Q: The target is a MarR family transcriptional regulator from Actinomycetes, and the site is a mostly helical surface with an adjoining loop. The binder is a nanobody.

Target sequence: MTTRWLTPEEQRAWRAYIAAASLVEDALDRQLQQEAGMPHLYYSILATLSEAPERRLRMTDLAERLKITRSRLTYGVTRLEKDGLVRREDCRWDRRGSVAALTDEGYRVLERAAPGHVETVRSLLFDRLNPEQVRQLEEIFTAIGAGFQGEGPHATAEDVPWRRRSGKPCP

Starting nanobody: EVQLVESGGGLVQPGRSLTLSCAASGFTISFYIMGWYRQAPGKQRELVAAIGSDITQYADSVKGRFTISRDNAKNSIYLQMNSLRPEDTALYYCAAKYVASGAPEYWGQGTQVTVSS

A model of the two together, with the target as the first chain:
């Protein structure tokens, strides 16, 4: 058994990535807490639902899109439901699946929070990068993310075209 | 198929008014932030006005002169442009974006507005 240690260049890149990811996540969370009164995860739940057909997704699909565990998602959705920003609905055709839906109030809260959050993303990342770096960023993280397809807690997640073709029942 | 079709552009004299219209098909505009953008020759495309469920935004250069409105029954948005100036000359685009997105998802082809004596 032989460990494939990182090269010095890979070690420096890895450390830069870990540090930057931590700093960006902390700054995004602080901005949302200060300006919208919610953690970054809650904002992400609302944003993801707002882009879904009829502003609704099955809990499994929502967890897959957010790249989080079902239990972490359930905690967040429960809190958002208590605040009236998300509603859970039963799936008529699959009693084991539940659907999270964005409420009108959740949509309005997201609409008011989005401009400040987008400006923060711009100032933290994209204002610091040239166009080549932006393209490379997408390529790099798309390649890394592809390694997680079909493995771990996200293995059962489905995309919208696959669900339509399979005839999944939850409208 | 998603389409945004602008109309109402033309040649007008300074101080006059125009109303732009944008008809959407293939999606429901009430689920989006709808907007008007413009691009003058040699310049970057810029937001002119946007309308969501709770918010309305205007570029500083048009505030007080332009009014964006929405008619959900006709799946359309409008831009009333009053007190037009030569610097308002541009190609005007209708656009739709997801509320949390940084950039529009859909664009129209544009309608030309020319303000000249």
């Amino acid at each position: 058994m032989t460990t494939r240690w990182l090269t010095p260049e890979e070690q420096r890149a890895w450390r830069a990535y870990i540090a930057a990811a931590s700093l960006v996540e902390d700054a995004l969370d602080r901005q949302l807490q200060q300006e919208a009164g919610m953690p970054h995860l809650y904002y992400s739940i609302l944003a993801t639902l707002s882009e879904a057909p009829e502003r609704r997704l099955r809990m499994t699909d929502l967890a897959e899109r957010l790249k989080i565990t079902r239990s972490r998602l359930t905690y967040g959705v429960t809190r958002l439901e208590k605040d009236g920003l998300v509603r859970r609905e039963d799936c008529r055709w699959d009693r084991r699946g539940s659907v999270a839906a964005l409420t009108d109030e959740g949509y309005r809260v997201l609409e008011r929070a989005a401009p400040g959050h987008v400006e923060t993303v711009r100032s933290l990342l994209f204002d610091r990068l040239n166009p080549e770096q932006v393209r490379q960023l997408e390529e790099i993280f798309t390649a890394i993310g592809a390694g997680f397809q079909g493995e771990g807690p996200h293995a059962t997640a489905e995309d919208v075209p696959w669900r339509r073709r399979s005839g999944k029942p939850c409208p | 198929e998603v389409q945004l079709v602008e109309s109402g552009g033309g040649l007008v004299q300074p101080g006059r008014s125009l109303t732009l219209s944008c008809a959407a098909s293939g999606f429901t505009i009430s689920f989006y932030i709808m907007g008007w953008y413009r691009q003058a020759p040699g310049k970057q495309r810029e937001l002119v006005a946007a309308i969501g469920s709770d918010i309305t935004q205007y570029a500083d250069s048009v505030k007080g002169r332009f009014t964006i409105s929405r008619d959900n029954a006709k799946n359309s948005i409008y831009l009333q442009m009053n007190s037009l100036r030569p610097e308002d000359t541009a190609l005007y685009y209708c656009a739709a974006k997801y509320v949390a997105s940084g950039a529009p998802e859909y664009w129209g082809q544009g309608t030309q507005v020319t303000v000249s004596s």

How should I read the results?

A: Structures and outcomes alike are model predictions, so experiments might show something different. Numbering is sequential along each chain, with no antibody scheme. Every edit is in the binder, and each mutant is made from the running best and compared with it.

Q: Ser30 grazes target Tyr107, Ser53 hydrogen-bonds to target Glu111, and Tyr98 rests on target Glu51. What do Ser30→Thr, Ser53→Asn and Tyr98→Lys do together?

A: They are predicted to be beneficial and are carried forward. Asn53 keeps only the backbone hydrogen bond to Glu111, Lys98 lies against Glu51, and binder Phe31 and Ile55 gain packing on target Tyr107 and Arg112, respectively. Lysine may suit its acidic neighbor, but no edit is isolated.

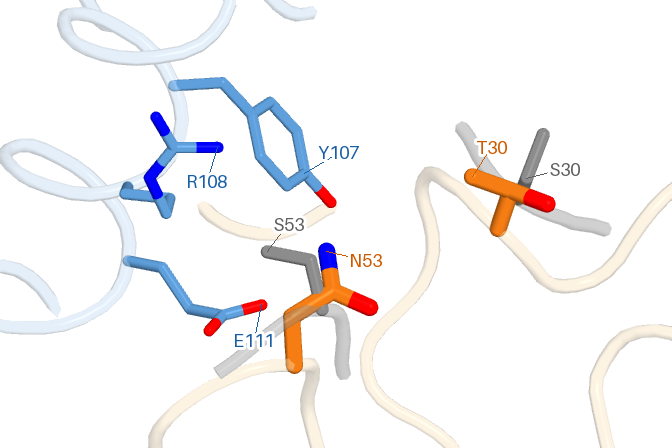
Ser53→Asn and Ser30→Thr, with old side chains gray, new ones orange, and target Tyr107, Arg108 and Glu111 blue. In every panel, a dashed line is a polar contact in that particular model; the text follows the consensus of the predictions, so the two can differ.

Q: Gly52 in CDR2 just brushes target Glu111. What about Gly52→Asn?

A: It is predicted to be strongly deleterious. No reliable binding pose emerges, possibly because there is little room for a side chain here.

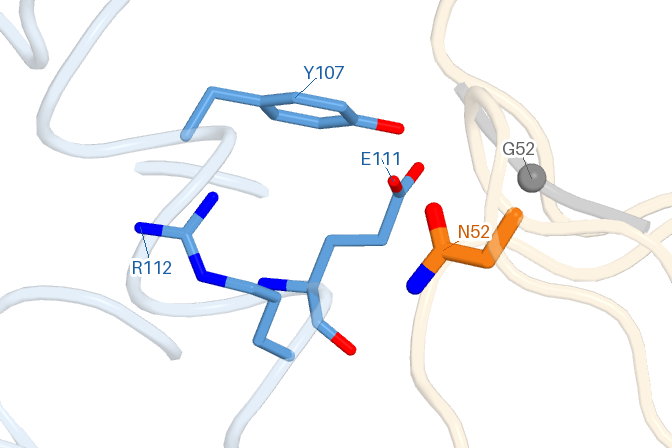
Gly52→Asn overlaid on the earlier pose, near target Tyr107, Glu111 and Arg112.

Q: Asp54 meets three target residues, packing against Arg108, forming a salt bridge with Arg112 and making a backbone hydrogen bond to the like-charged Glu111. How does Asp54→Ile fare?

A: The modelled interaction gets much weaker, and the nanobody cannot be placed with confidence. Losing the salt bridge may matter in this background.

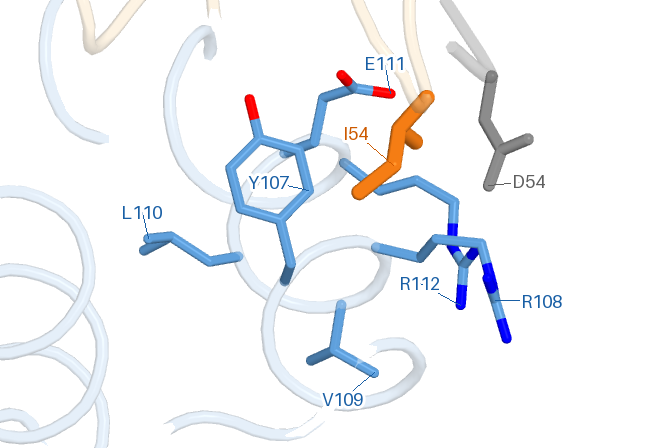
Asp54→Ile overlaid on the earlier pose, near target Arg108, Glu111 and Arg112.

Q: Suppose Asp54→Ile comes with Ile55→Gln and Ala100→Arg. Ile55 lies against target Glu111 and Arg112, and Ala100 against target Ala47 and Leu110.

A: This is computed to be highly unfavorable, again without a dependable pose. Arginine might crowd alanine's nonpolar spot, but Asp54→Ile alone already has this effect.

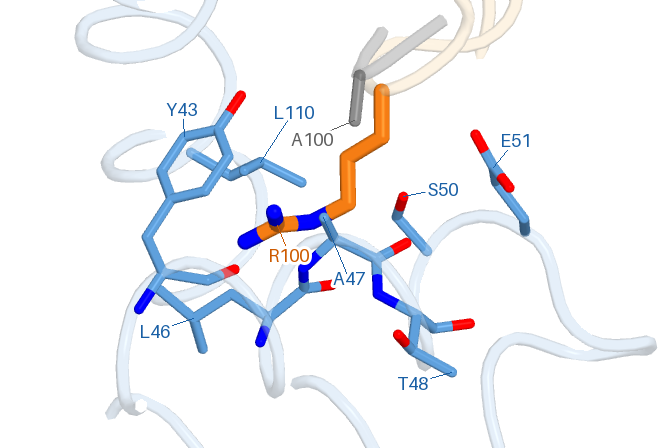
Ala100→Arg overlaid on the earlier pose, near target Tyr43, Ala47 and Leu110.

Q: And Asp54→Glu, lengthening the acid that pairs with target Arg112?

A: It is predicted to be neutral and is not kept. Glu54 preserves the salt bridge and backbone bond and adds packing on target Glu111, while binder Ile55 loses its packing on Arg112. These changes may cancel.

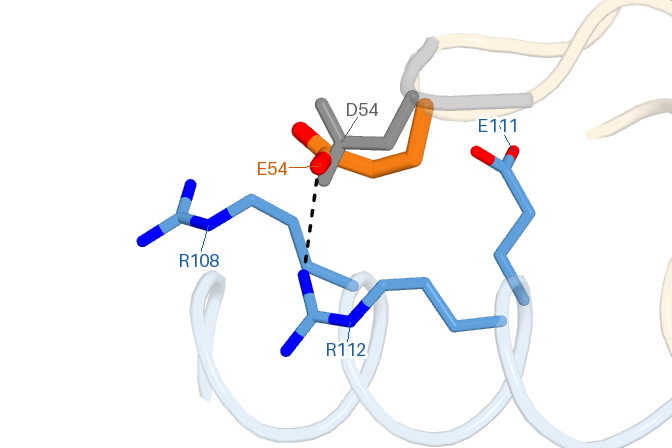
Asp54→Glu beside target Arg108, Glu111 and Arg112.

Q: Phe31 in CDR1 rests against target Arg55 and Tyr107, with a backbone hydrogen bond to the latter. What does Phe31→Asn do?

A: Predicted binding is about unchanged, so Phe31 stays. Asn31 retains the backbone bond and hydrogen-bonds to target Arg55, which may compensate for the lost aromatic packing.

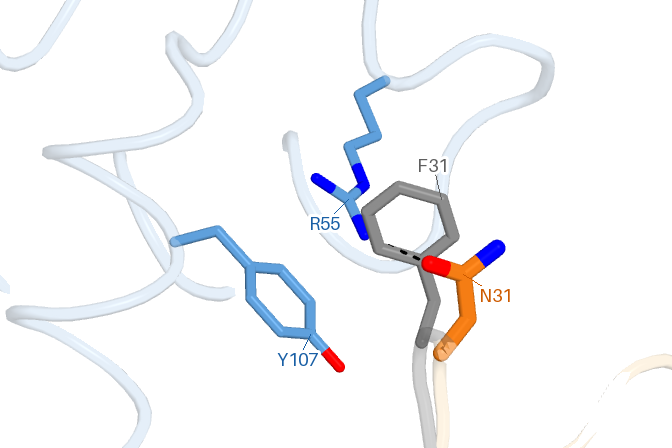
Phe31→Asn beside target Arg55 and Tyr107.

Q: What about Asp54→Gly, removing the side chain that meets target Arg108 and Arg112?

A: It is predicted to weaken binding greatly, leaving no trustworthy pose. Glycine offers neither packing nor charge and may make CDR2 too flexible.

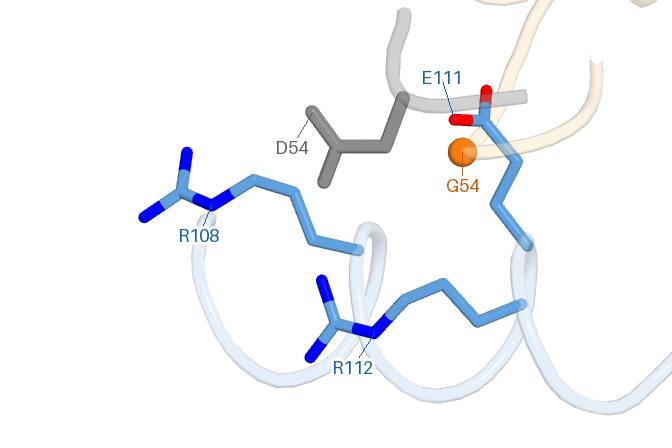
Asp54→Gly overlaid on the earlier pose, near target Arg108, Glu111 and Arg112.

Q: Gly102 in CDR3 only skims target Val118. How does Gly102→Ile turn out?

A: The edit is computed to be unfavorable. Ile102 packs against Val118, but binder Ile55 and Ala100 lose their packing on target Arg112 and Leu110, respectively. The added bulk may shift the rest of the interface.

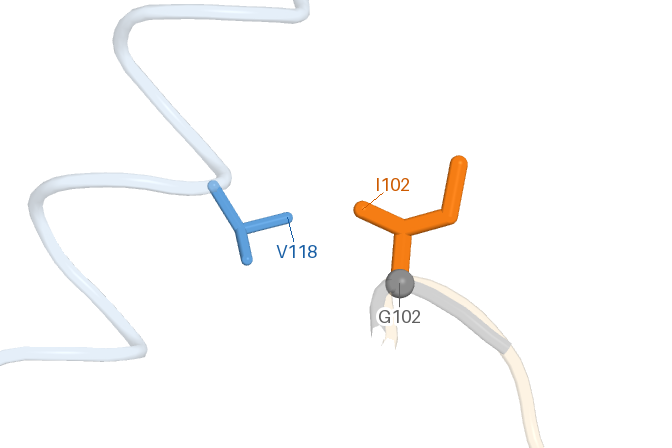
Gly102→Ile beside target Val118.

Q: Lys97, also in CDR3, has no lasting contact with the target. What happens with Lys97→Gly?

A: The modelled interaction gets stronger, and this mutant becomes the running best. Gly97 has no steady contact either, so contacts do not explain the gain. A change in how the loop bends is one possibility.

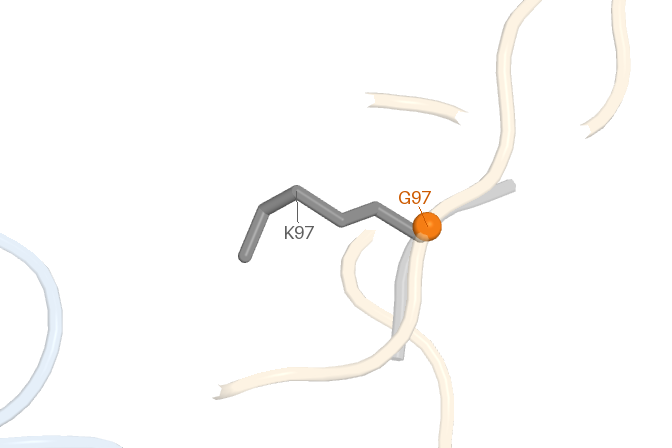
Lys97→Gly, with no target residue close enough to draw.

Q: Consider Phe31→Arg, Asn53→Ser and Lys98→Tyr. Phe31 holds target Arg55 and Tyr107, Asn53 has its backbone bond to target Glu111, and Lys98 now only grazes target Glu51.

A: The set is predicted to be deleterious. Ser53 adds a hydrogen bond to Glu111 and Tyr98 packs against Glu51, but Arg31 loses phenylalanine's packing and backbone bond, and binder Ile55 slips off target Arg112. Repulsion between Arg31 and target Arg55 may contribute.

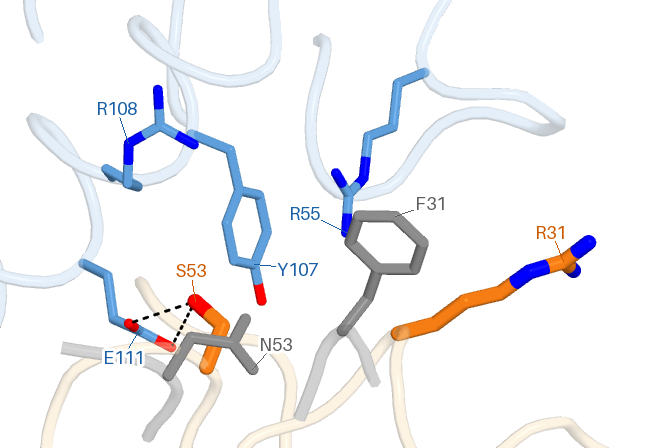
Phe31→Arg and Asn53→Ser beside target Arg55, Tyr107 and Glu111.

Q: What of Gly52→His, Val99→Lys and Ala100→Leu? Gly52 brushes target Glu111, Val99 nestles among target Tyr107, Leu110 and Glu111, and Ala100 sits by target Ala47 and Leu110.

A: They are computed to be very unfavorable, and no convincing pose is found. All three enlarge small residues, and one puts charge into a largely nonpolar contact, so any could be responsible.

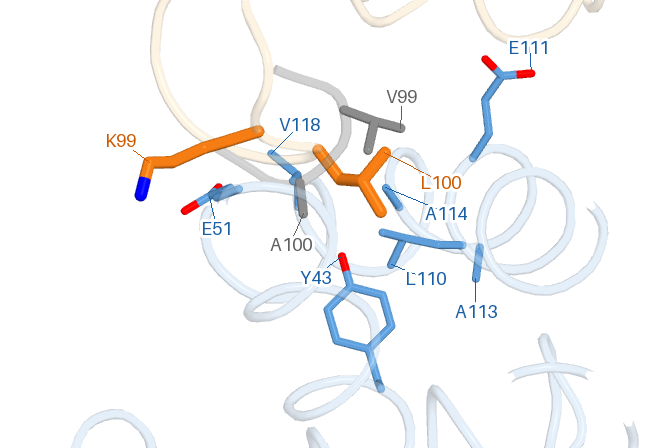
Val99→Lys and Ala100→Leu overlaid on the earlier pose, near target Tyr43, Leu110 and Glu111.

Q: How about Phe31→Asn, Asn53→Leu and Lys98→Tyr, changing the residues that face target Arg55, Tyr107, Glu111 and Glu51?

A: Together they are predicted to weaken binding. Leu53 packs against Tyr107 and Tyr98 against Glu51, but Asn31 makes only glancing contacts. Target Arg112 also loses its salt bridge to binder Asp54 and its packing with binder Ile55, which may outweigh the gains.

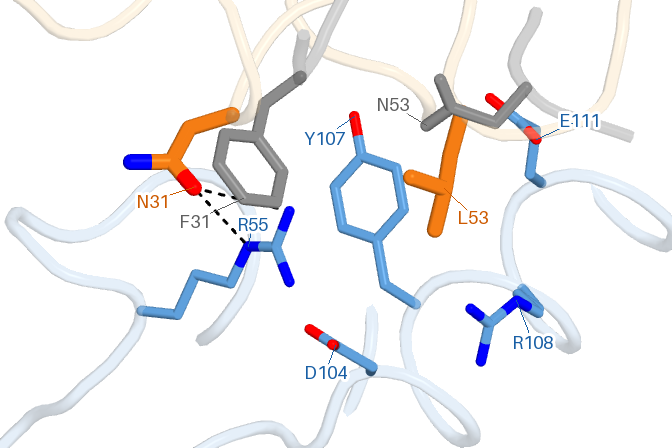
Asn53→Leu and Phe31→Asn beside target Arg55, Tyr107 and Glu111.

Q: Phe31 lies on target Arg55 and Tyr107, while Ile33 packs against target Glu111 and Gly52 skims it. What do Phe31→Met, Ile33→Phe and Gly52→Ala give?

A: The modelled interaction gets weaker. Met31 loses the Tyr107 packing, Phe33 moves to target Pro115, and binder Ala52 and Asn53 gain contact with Glu111. Alanine thus seems to fit at 52, though the cost cannot be assigned to one edit.

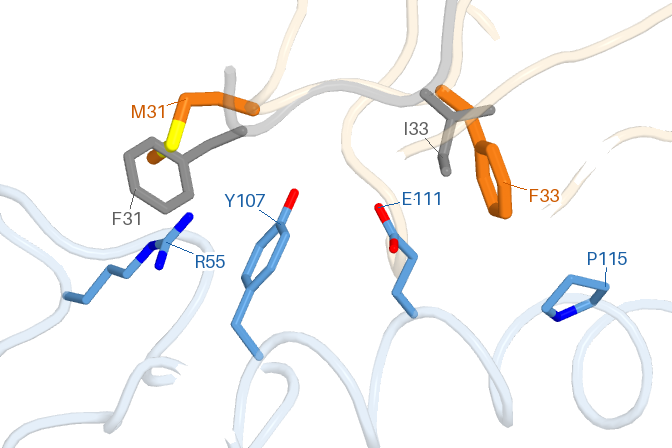
Phe31→Met and Ile33→Phe beside target Arg55, Tyr107, Glu111 and Pro115.

Q: Tyr32 scarcely reaches target Tyr107, and Asp54 now forms salt bridges with target Arg108 and Arg112 while sitting near target Glu111. What about Tyr32→Lys with Asp54→Ile?

A: The pair is predicted to strengthen binding and joins the running best. Ile54 packs against Arg108 and Glu111, and binder Ile55 trades Arg112 for target Pro115. New backbone hydrogen bonds link binder Lys32, Ile55 and Ala100 to target Tyr107, Glu111 and Tyr43, respectively.

These bonds and relief of charge repulsion may repay the lost salt bridges. Since Asp54→Ile alone is strongly deleterious in the earlier prediction, its effect seems to depend on Lys32, Gly97 or both.

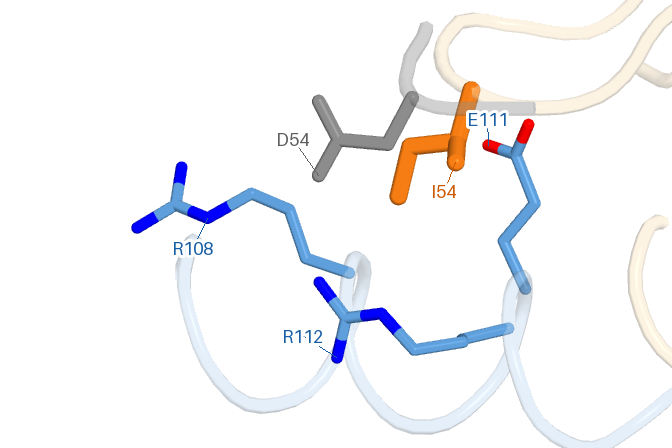
Asp54→Ile beside target Arg108, Glu111 and Arg112.

Q: Gly52 still lightly touches target Glu111. What does Gly52→Lys do?

A: It is predicted to be severely deleterious, with no reliable pose. Despite a charge complementary to Glu111, lysine fares like asparagine, which suggests that space is the limit.

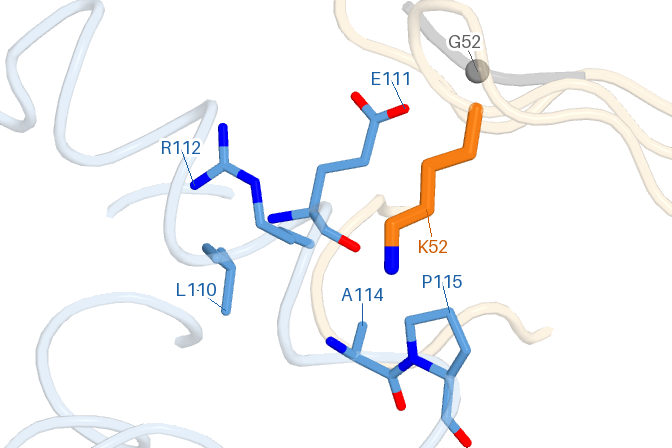
Gly52→Lys overlaid on the earlier pose, near target Glu111, Ala114 and Pro115.

Q: And Ile54→Glu, Lys98→Tyr and Val99→Ile? Ile54 contacts target Arg108 and Glu111, Lys98 target Glu51, and Val99 target Tyr107, Leu110 and Glu111.

A: The modelled interaction gets far weaker. Those contacts persist, and Glu54 even forms salt bridges with target Arg108 and Arg112, while binder Lys32 loses its backbone bond to Tyr107. The contacts do not readily explain so large a drop.

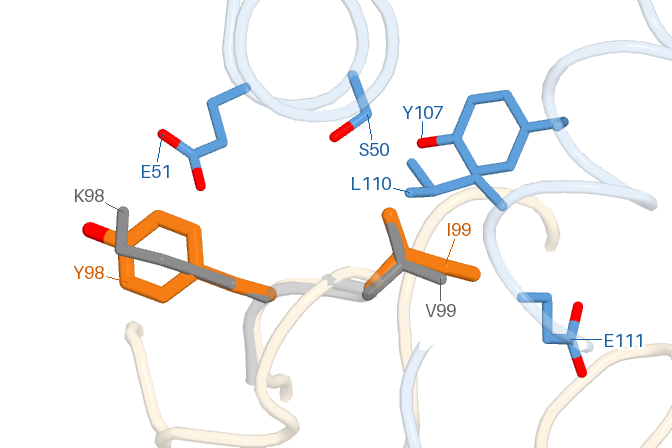
Val99→Ile and Lys98→Tyr beside target Glu51, Tyr107, Leu110 and Glu111.

Q: Thr30 grazes target Tyr107, Lys32 has a backbone bond to it, and Ile54 rests on target Arg108 and Glu111. What follows from Thr30→Ser, Lys32→Tyr and Ile54→Asp?

A: Restoring these starting residues is computed to be unfavorable. Target Arg112 regains its salt bridge and packing, but Asp54 again sits near the like-charged Glu111, and the backbone bonds of binder residues 32, 55 and 100 disappear. That network appears to be worth more than the salt bridge.

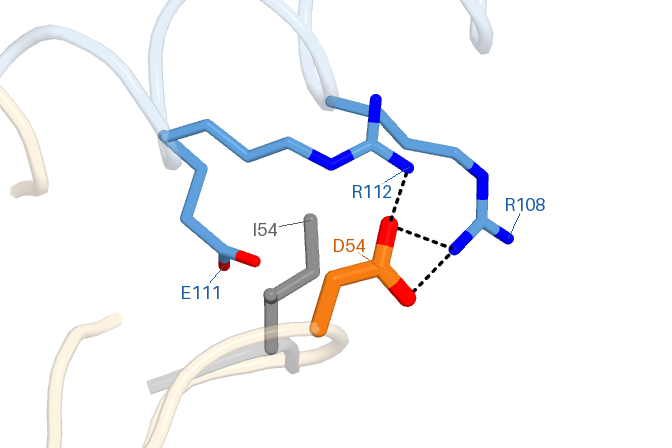
Ile54→Asp beside target Arg108, Glu111 and Arg112.

Q: How do Phe31→Tyr and Val99→Leu fare? Both old residues touch target Tyr107, with Phe31 also on target Arg55 and Val99 on target Leu110 and Glu111.

A: This mutant is predicted to weaken binding. Tyr31 hydrogen-bonds to Arg55 but loses its backbone bond to Tyr107, while binder Thr30 gains one. Leu99 additionally reaches target Ser50, and binder Lys98 loses its packing on target Glu51. Modest enlargement may disturb a close fit, though neither edit is isolated.

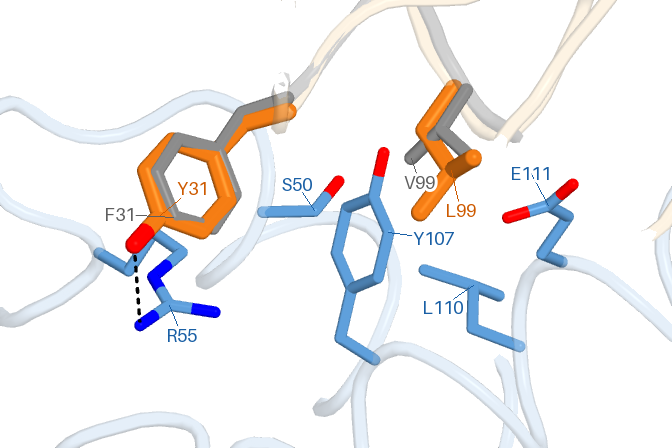
Val99→Leu and Phe31→Tyr beside target Ser50, Arg55, Tyr107 and Leu110.

Q: Which design is best overall?

A: The one carrying Ser30→Thr, Tyr32→Lys, Ser53→Asn, Asp54→Ile, Lys97→Gly and Tyr98→Lys. It is predicted to bind far better than the start, with a confidently modelled interface.

Final sequence: EVQLVESGGGLVQPGRSLTLSCAASGFTITFKIMGWYRQAPGKQRELVAAIGNIITQYADSVKGRFTISRDNAKNSIYLQMNSLRPEDTALYYCAAGKVASGAPEYWGQGTQVTVSS

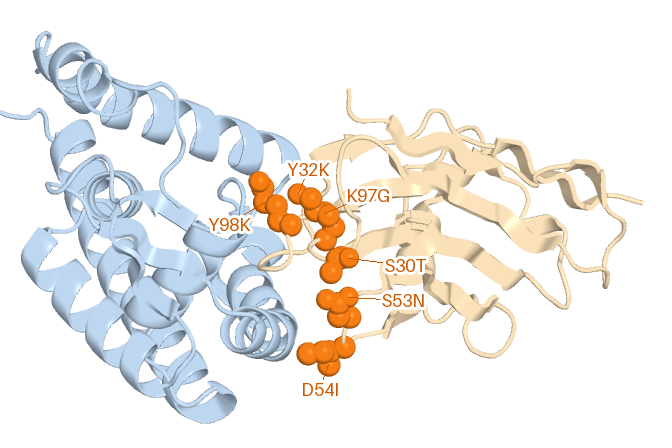
The final complex, with the target pale blue, the binder pale orange and side chains that differ from the start as orange spheres.

Q: What does this target want from a binder?

A: The predictions favor backbone hydrogen bonds and close packing around target Tyr107 and Glu111. In CDR1, Phe31 and Lys32 hold Tyr107, although asparagine at 31 is neutral on its own. Binder Ile33, Asn53, Ile54 and Ile55 surround Glu111. Nonpolar isoleucine at 54 is favored only alongside Lys32 and Gly97; without them, only the acids among the residues tried keep a reliable pose. In CDR3, the predictions favor Lys98 by target Glu51, compact nonpolar Val99 on target Tyr107 and Leu110, and small Ala100 by target Tyr43 and Ala47.

They argue against sizeable side chains at binder position 52, glycine at 54 and bulk at 102. Enlarging 99 or 100 also looks unfavorable, though that evidence comes only from combined edits. Extra salt bridges or contacts alone do not ensure stronger predicted binding.